User: The target is a SiaC family regulatory phosphoprotein domain-containing protein from Flammeovirgaceae, and the binder is a nanobody. Here are the two sequences.
Target: MEKLFIKKKEFVPEVNFDPTKGLLEISGQSYHEYTAEFFEPLFVWVSKYLETSGLNVTLNYKMTYFNTASSKSFFKIIEMLQEYQEKGKGDAVVNWYYKKDDEDMLETGEDFISDSGWKNINLIAY
Starting design: QVQLQESGGGLVQAGSSLRLACAATGSLFDIRIRGWYRQAPGKQRGMVAIIRSDGRTKYADSVKGRFTISRDNAKNTVYLQMNSLKPEDTATYYCHALDREVDDGNVIIYLYWGQGTQVTVSS

Predicted complex (target, then binder):
């Protein structure tokens, strides 16, 4: 698997997927009309990686702003990692970062926990 | 100890309305009633409606425009008004809450589910 890197732009998050470390990172802002087109290659990359990986996988989200379409895409990748672990292919964990006074960001992470029922989603204050 | 009490379910005809209520008693830390999930036979439990601490709401696409979630803070109760019910809405509806433990900046979430209230919509 080749590393996937997407440079940060206004309303476009930075993406840094390192297949040799099992480290998947998405950070910044995600608010644009072409959200589906942006995330589709990420879904393809993650799906292929999880089929062939036997590594422990860590997904880090450090978002500062995003729209509803982006949050649905974030959750889809979380579900892929949940399935990977539940099928016994390897361990997986998600770290959802939020600023200590950002109740909205914290509650978004709580939504992911409630919707998935998965206990390997960590809420990390910074 | 947290207890979630659900009420308002029943058997109704298509096109009817029902209002579900969920109240929480007890808490170890900071209990928050988040909303409602439902499960039909042979299906996974899925989100129906969520209300956040600031009052913003989130709905499943299948219920938008027909269902309304609201909160009465004085009664610590969350309501789901279900209008224009369809046979596809037939399910067990579960109140969902979480208890948030905050200790020196660490956050631990404990999930709670009601026992479920049956909603059956006949054609």
């Amino acid at each position: 698997m080749e590393k996937l890197f997407i440079k940060k732009k206004e309303f476009v998050p930075e993406v840094n997927f390192d297949p040799t470390k099992g480290l998947l990172e998405i950070s910044g802002q995600s608010y644009h009309e072409y959200t589906a087109e942006f995330f589709e290659p990420l879904f393809v990359w993650v799906s292929k990686y999880l089929e062939t990986s036997g590594l422990n996988v860590t997904l880090n989200y450090k978002m500062t702003y995003f729209n509803t379409a982006s949050s649905k895409s974030f959750f889809k990748i979380i579900e892929m990692l949940q399935e990977y672990q539940e099928k016994g292919k390897g361990d997986a964990v998600v770290n959802w970062y939020y600023k200590k006074d950002d109740e909205d960001m914290l509650e978004t992470g709580e939504d992911f926990i409630s919707d998935s029922g998965w206990k390997n989603i960590n809420l990390i204050a910074y | 100890q947290v207890q979630l009490q659900e009420s308002g379910g029943g058997l109704v005809q298509a096109g009817s309305s029902l209002r579900l209520a969920c109240a929480a008693t007890g808490s170890l830390f900071d209990i928050r009633i988040r909303g409602w999930y439902r499960q039909a036979p042979g299906k996974q439990r899925g989100m129906v409606a969520i209300i956040r601490s600031d009052g913003r709401t989130k709905y499943a696409d299948s219920v938008k425009g027909r269902f309304t979630i609201s909160r009465d803070n004085a009664k610590n109760t969350v309501y789901l008004q279900m209008n224009s019910l369809k046979p596809e809405d037939t399910a067990t509806y579960y109140c969902h809450a979480l208890d948030r433990e905050v200790d020196d900046g660490n956050v631990i979430i404990y999930l709670y589910w009601g026992q479920g209230t049956q909603v059956t919509v006949s054609s």
Throughout this conversation, structures and binding effects alike are computed inferences, not measurements.

User: The first variant is R32K/R56M/G105N. How does it compare with the starting design?

Reply: It ranks worse, so the starting design stays the best so far. Counting residues sequentially along each chain, binder R32 in CDR1 forms salt bridges with target E103 and E107, and R56 in CDR2 pairs with target D104. In the variant, neither K32 nor M56 keeps a steady contact. G105 in CDR3 lightly touches target Y98 and A125, and N105 does much the same with I124 and A125. Nearby, R52 and K58 also lose polar contacts. The likely reason is lost charge pairing with an acidic surface, though the three substitutions can't be separated.

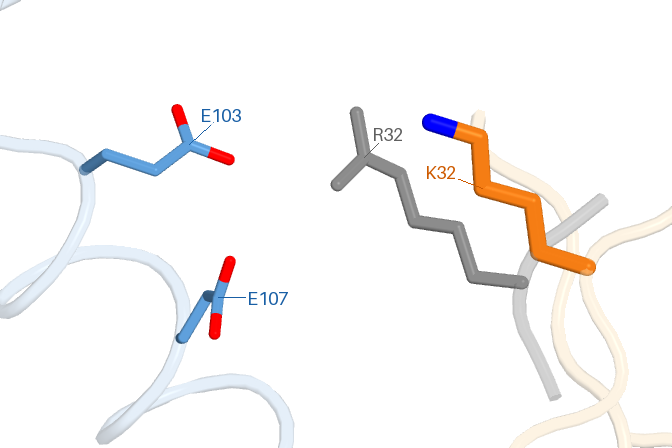
Close-up of R32K near target E103 and E107, with the old side chain in gray, the new one in orange and the target's residues in blue. Dashes in these pictures mark polar contacts in a single prediction; some don't hold up in repeat predictions, and the text doesn't count them.

User: Next is S53K/I109V, again on the starting design. What do these two do?

Reply: This variant ranks better and becomes the best design so far. S53 in CDR2 hydrogen-bonds to target E107 through both its backbone and its side chain; K53 keeps only the backbone bond. In CDR3, I109 lies against target E110 and L123, while the smaller V109 sits against I113. Elsewhere the trade is mixed: G105 gains a backbone-to-backbone hydrogen bond with target A125, V107 reaches target Y98, and K58 swaps D115 for D111, but R52 loses D104 and T108. A slimmer residue at 109 may let the loop settle differently, but the contacts don't show which substitution helps.

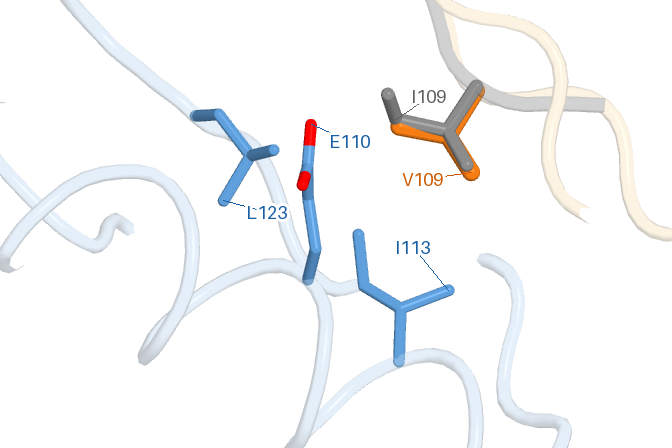
Close-up of I109V beside target E110, I113 and L123.

User: With K53 and V109 carried forward, how does R52L/N106T/L111M fare?

Reply: It is expected to reduce affinity by a large margin, and the best design so far is unchanged. R52 in CDR2 lies along target E107 and forms a salt bridge with D111. L111 in CDR3 rests against target I113, and N106 only grazes L123 and I124. The variant has no reliably modelled binding position, so its new contacts can't be read. L52 can't replace arginine's charge, a plausible part of the loss, but M111 and T106 change at the same time.

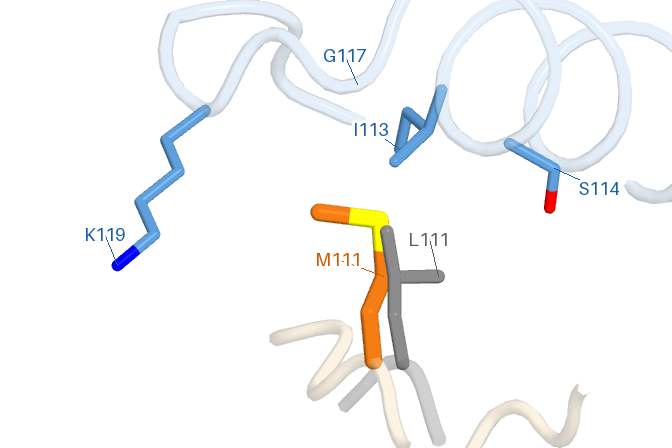
Close-up of L111M with target I113, S114, G117 and K119.

User: What about R52Y/R56L/L98F on that same design?

Reply: It ranks far worse and isn't carried forward. Two CDR2 arginines go at once: R52, paired with target D111, and R56, paired with D104. In CDR3, L98 lies against target E110, and phenylalanine would put a bulkier aromatic ring there. Again the model gives no dependable placement. Losing two positive charges beside acidic residues probably hurts, but the share owed to L98F is unknown.

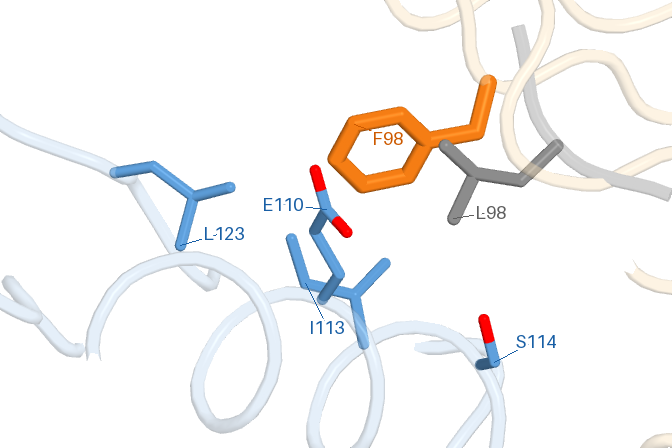
Close-up of L98F with target E110, I113, S114 and L123.

User: Now R34M/E101L/V102T. R34 forms salt bridges with target E110 and D111, so what happens when it becomes methionine?

Reply: The variant ranks better and is the new best design so far, even though M34 in CDR1 has no steady contact with the target. CDR3 residues 101 and 102 touch nothing steadily before or after. What changes is around them: R52 and R56 both gain salt bridges with target E107. On the other side of the ledger, Y37 loses its hydrogen bond to D115, K53 loses its backbone bond to E107, and binder D54 now sits near E107, a like charge. Perhaps the neighboring arginines make up for the lost charge at 34, but the contacts don't fully explain the gain.

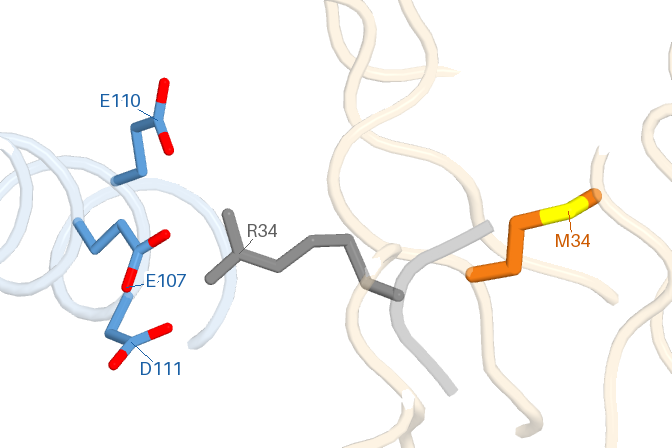
Close-up of R34M near target E107, E110 and D111.

User: M34, L101 and T102 stay, then. How does R32F/R100K do?

Reply: It ranks worse, and the best design so far holds. R32 pairs with target E103 and E107; F32 instead rests against E110, with no charge to offer. R100 in CDR3 bridges E103 and E110 and lies over L106, whereas K100 keeps only the E110 salt bridge. L98 and L111 also lose their contacts with E110 and I113, though I33 gains one with S114. The simplest inference is that fewer charge pairs weaken the predicted interface, without saying which substitution costs more.

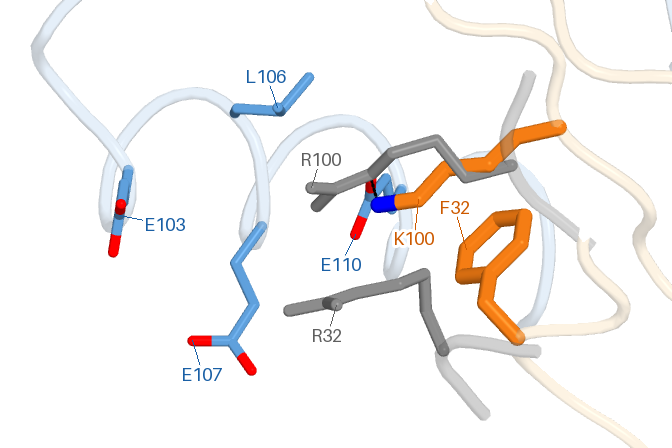
Close-up of R32F and R100K with target E103, L106, E107 and E110.

User: And R32K/L98Y/R100Y, which keeps a positive charge at 32 but not at 100?

Reply: It is expected to reduce affinity greatly, so it is set aside. In the best design so far, L98 touches target E110 and S114, while R32 and R100 share E103 and reach E107 and E110 respectively. No trustworthy bound arrangement emerges for the variant. Tyrosine at 100 lacks the charge to pair with those glutamates, which may contribute, but three interface positions change together.

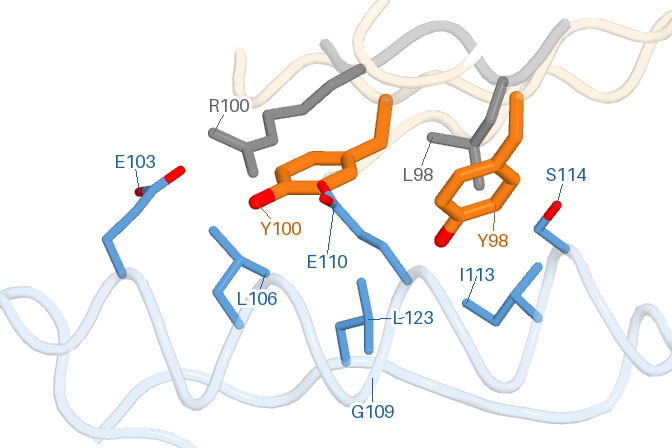
Close-up of L98Y and R100Y, with the variant laid onto the earlier design's pose, near target E103, L106, G109, E110, I113, S114 and L123.

User: Next comes F29Y/D54G/N106E. One of these removes a negative charge and another adds one. Where does that leave the design?

Reply: It ranks better and becomes the best design so far. D54 in CDR2 sits close to target E107, acid against acid; G54 removes that clash of charge. R52 now also hydrogen-bonds, through its side chain, to the backbone of E107. Position 29 in CDR1 has no steady contact either way, and N106 in CDR3 gives up only a light touch on target Y98 and A125 when it becomes E106. Relief of the repulsion at 54 is a reasonable explanation, but no variant tests D54G alone.

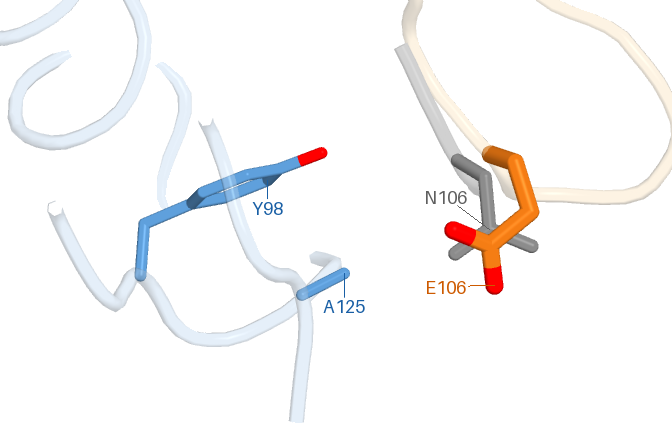
Close-up of N106E near target Y98 and A125.

User: With Y29, G54 and E106 in place, what does I33L/V107I/L111W do?

Reply: This one ranks worse, leaving the best design so far as it was. I33 in CDR1 lies against target E110, but L33 only brushes D111 and S114. I107 keeps V107's contact with target L106. At 111, leucine touches I113 and G117; tryptophan holds I113 but trades G117 for K119. R32 also loses its salt bridge with E107, and V109 its contact with I113. The larger W111 may disturb its surroundings, though I33L could share the blame.

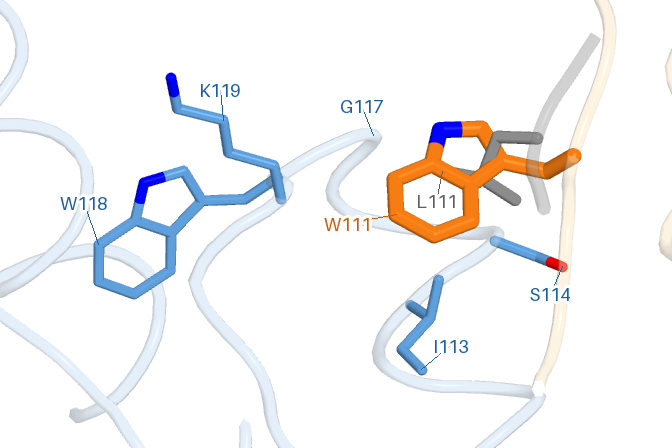
Close-up of L111W with target I113, S114, G117, W118 and K119.

User: How about R52Y/K53S/V109I, which puts back the starting residues at 53 and 109?

Reply: It is expected to reduce affinity and isn't kept. R52 forms salt bridges with target E107, E110 and D111 and hydrogen-bonds to E107's backbone. Y52 lies against E107 and D111 with one hydrogen bond to D111, a thinner set. K53 has no steady contact, and neither does S53. I109 actually touches more than V109 does, adding E110 and L123 to I113, so contact count at 109 doesn't explain the drop. Loss of arginine's charge at 52 is the likelier cause.

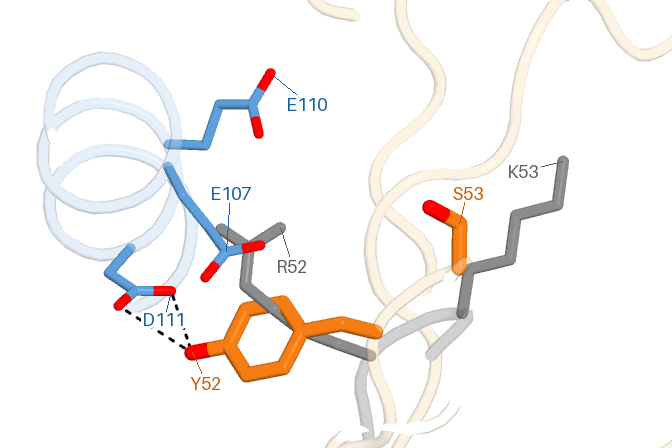
Close-up of R52Y and K53S near target E107, E110 and D111.

User: Then R52S/V109N/L111Y. What is predicted for that?

Reply: It ranks far worse, and the best design so far stands. The variant replaces R52, with its charge pairs, and two greasy CDR3 residues: V109, which rests against target I113, and L111, which touches I113 and G117. The model can't place the variant with confidence. Serine is short and uncharged and asparagine is polar, so both fit their sites poorly on paper, but the separate effects, including that of Y111, stay unresolved.

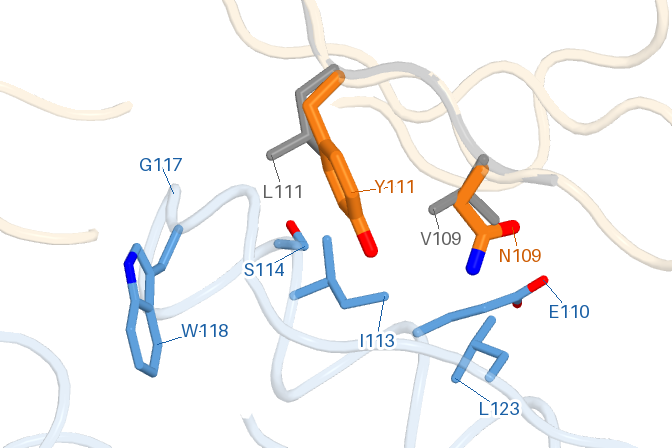
Close-up of V109N and L111Y, with the variant laid onto the earlier design's pose, near target E110, I113, S114, G117, W118 and L123.

User: R100K/V107I is a gentler pair, since charge and greasiness are both kept. Does it hold up?

Reply: No, it ranks worse. R100 has salt bridges with target E103 and E110 and covers L106; K100 only skims L106 and E110. I107 leaves L106 for target Y98 and L123. R32 shifts its pairing from E107 to E110, and K58 loses D115. Lysine carries the same charge as arginine but seems not to reach the same partners here, which may explain the loss, with V107I as a possible contributor.

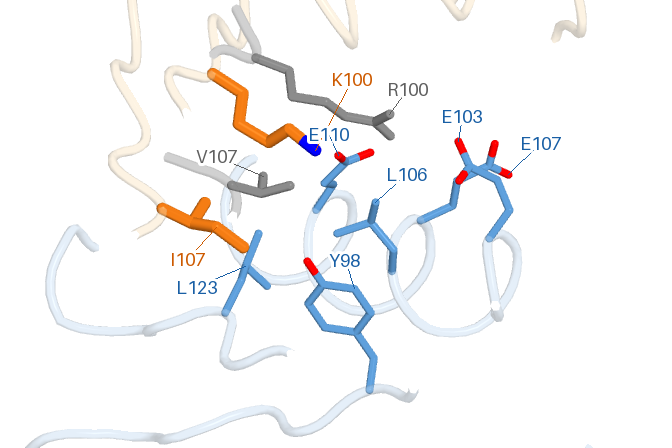
Close-up of R100K and V107I with target Y98, E103, L106, E107, E110 and L123.

User: What about R52K/L111P, made from the same best design so far?

Reply: It ranks worse and goes no further. K52 keeps salt bridges with target E107 and D111 but loses the one with E110 and the hydrogen bond to E107's backbone. P111 still meets I113 but no longer G117, and V109 moves from I113 to E110. Lysine preserves part of arginine's role, not all of it, which fits the decline, although L111P may matter as much.

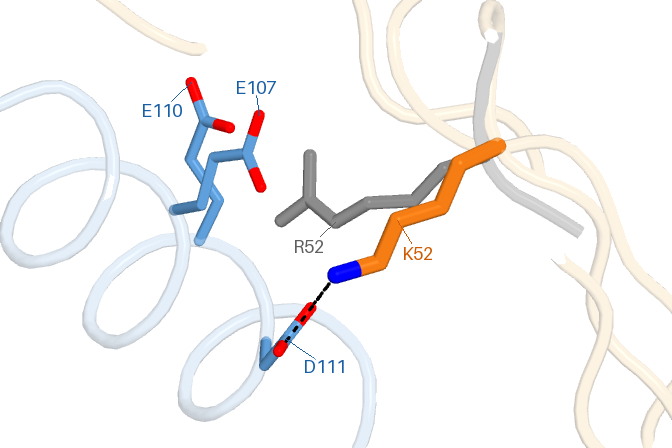
Close-up of R52K near target E107, E110 and D111.

User: And R32P/R52K, with lysine at 52 again?

Reply: It ranks far worse, so nothing changes in the best design so far. R32 holds target E103 and E107, and proline can't form either salt bridge. R52 loses its place to lysine as before. This time the bound position itself is uncertain, so K52's contacts are unknown. Removing the charge at 32 is a likely contributor, but the pair isn't separated.

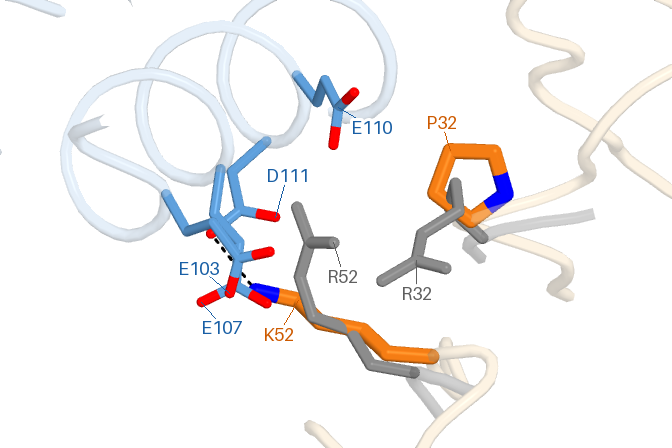
Close-up of R32P and R52K with target E103, E107, E110 and D111.

User: Next, R56F/L111F places two aromatic rings at the interface. How does it rank?

Reply: Far worse. R56 bridges target E107 and D111, and F56 has no steady contact. F111 keeps G117 but loses I113. R52 also drops its hydrogen bond to E107's backbone, and V109 its contact with I113. Losing R56's charge and leucine's hold on I113 together gives a plausible account of the fall.

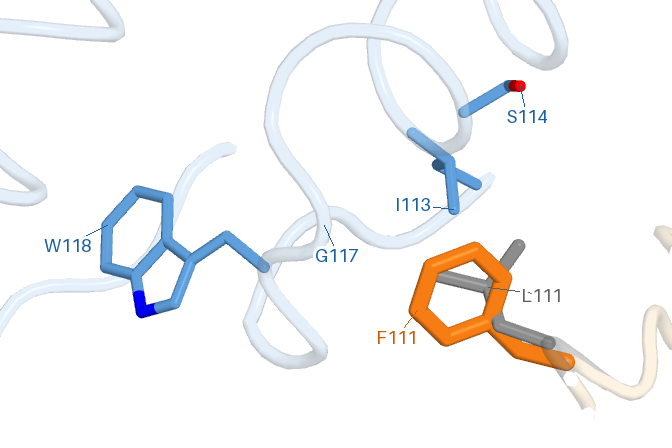
Close-up of L111F with target I113, S114, G117 and W118.

User: How does R52Y/L98T/V107M compare?

Reply: It is expected to reduce affinity sharply, and it is dropped. L98 lies against target E110 and I113, V107 against L106, and R52 supplies its charge pairs. The variant's pose is too uncertain to show what replaces them. Threonine is smaller and more polar than leucine, and tyrosine is uncharged, so weaker contacts would be unsurprising; V107M's part is unclear.

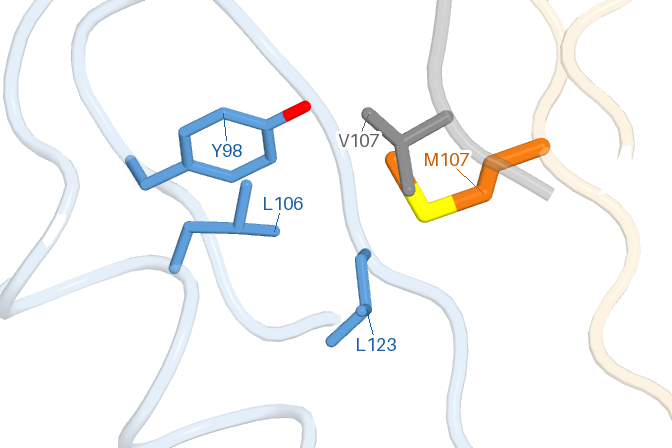
Close-up of V107M near target Y98, L106 and L123.

User: L98Y/L111S leaves every arginine alone. Does that spare the design?

Reply: It doesn't: the variant ranks far worse. Y98 keeps target E110 but loses I113, and S111 touches nothing steadily. V109 also leaves I113, H96 loses its hydrogen bond to S114, and R52 its bond to E107's backbone. K58 gains contact with D115, to no evident benefit. All three greasy contacts with I113 are gone, a likely reason for the drop.

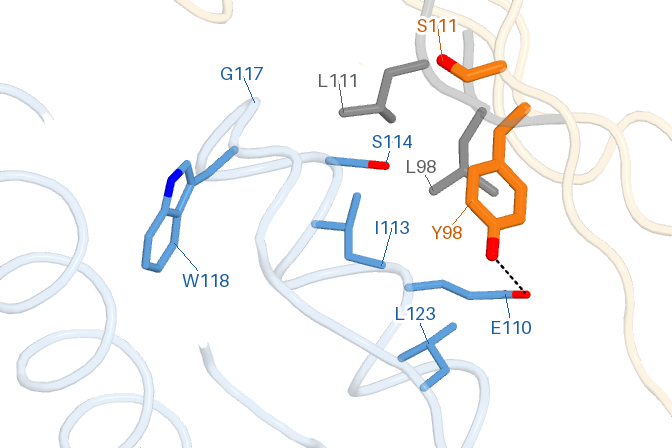
Close-up of L98Y and L111S with target E110, I113, S114, G117, W118 and L123.

User: And R52H/K58W/V109K?

Reply: It ranks far worse, and the best design so far remains in place. K58 in CDR2 pairs with target D115, which an uncharged tryptophan can't do. V109 rests against I113, where lysine would bring a charge to a greasy contact. R52 gives way to histidine, and no credible pose shows what H52 does. The mismatch in charge and polarity may explain the result, but not how much each position contributes.

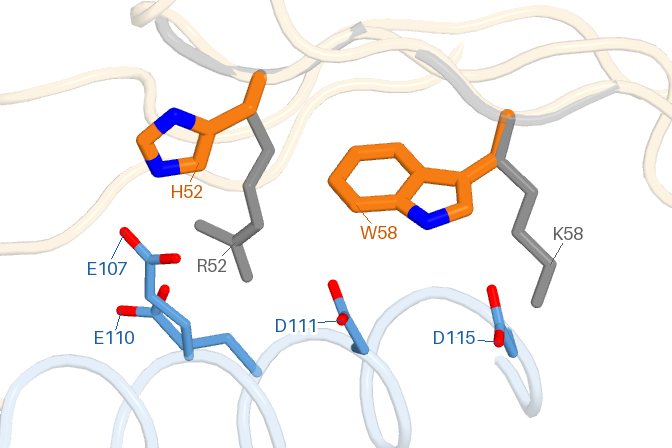
Close-up of R52H and K58W, with the variant laid onto the earlier design's pose, near target E107, E110, D111 and D115.

User: Which design comes out on top, then?

Reply: The one carrying S53K/I109V, R34M/E101L/V102T and F29Y/D54G/N106E. It ranks far better than the starting design, and its modelled interface is confident.
Final design: QVQLQESGGGLVQAGSSLRLACAATGSLYDIRIMGWYRQAPGKQRGMVAIIRKGGRTKYADSVKGRFTISRDNAKNTVYLQMNSLKPEDTATYYCHALDRLTDDGEVIVYLYWGQGTQVTVSS

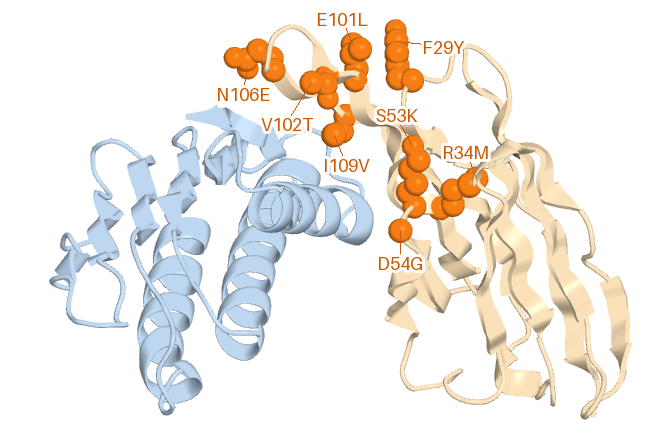
The whole final complex, with the target in pale blue, the binder in pale orange and the side chains that differ from the start as orange spheres.

User: What does this target want from a binder?

Reply: The predictions favor positive charge facing its acidic helical residues. Arginines at 32, 52, 56 and 100 pair with target E103, E107, E110 and D111, and K58 pairs with D115. Every variant that changes one of these five ranks worse, though always alongside other substitutions. Lysine is no safe stand-in for arginine at 32, 52 or 100. Yet charge isn't needed everywhere: R34M belongs to a variant that ranks better.

Beside the charges, the predictions favor compact greasy side chains in CDR3: L98 and L111 against target I113, V109 against I113, and V107 against L106. Aromatic, polar or otherwise reshaped replacements at 98 and 111 all appear in variants that rank worse. Valine at 109 looks preferable to isoleucine, but position 53 changes with it both times. Y37 and H96 add hydrogen bonds around S114 and are never varied.

What to avoid is an acid near target E107, as D54G suggests without proving, and giving up arginines or bulking up the greasy patch. Substitutions at 29, 101 and 102 make no steady contact, so their part in the gains remains open.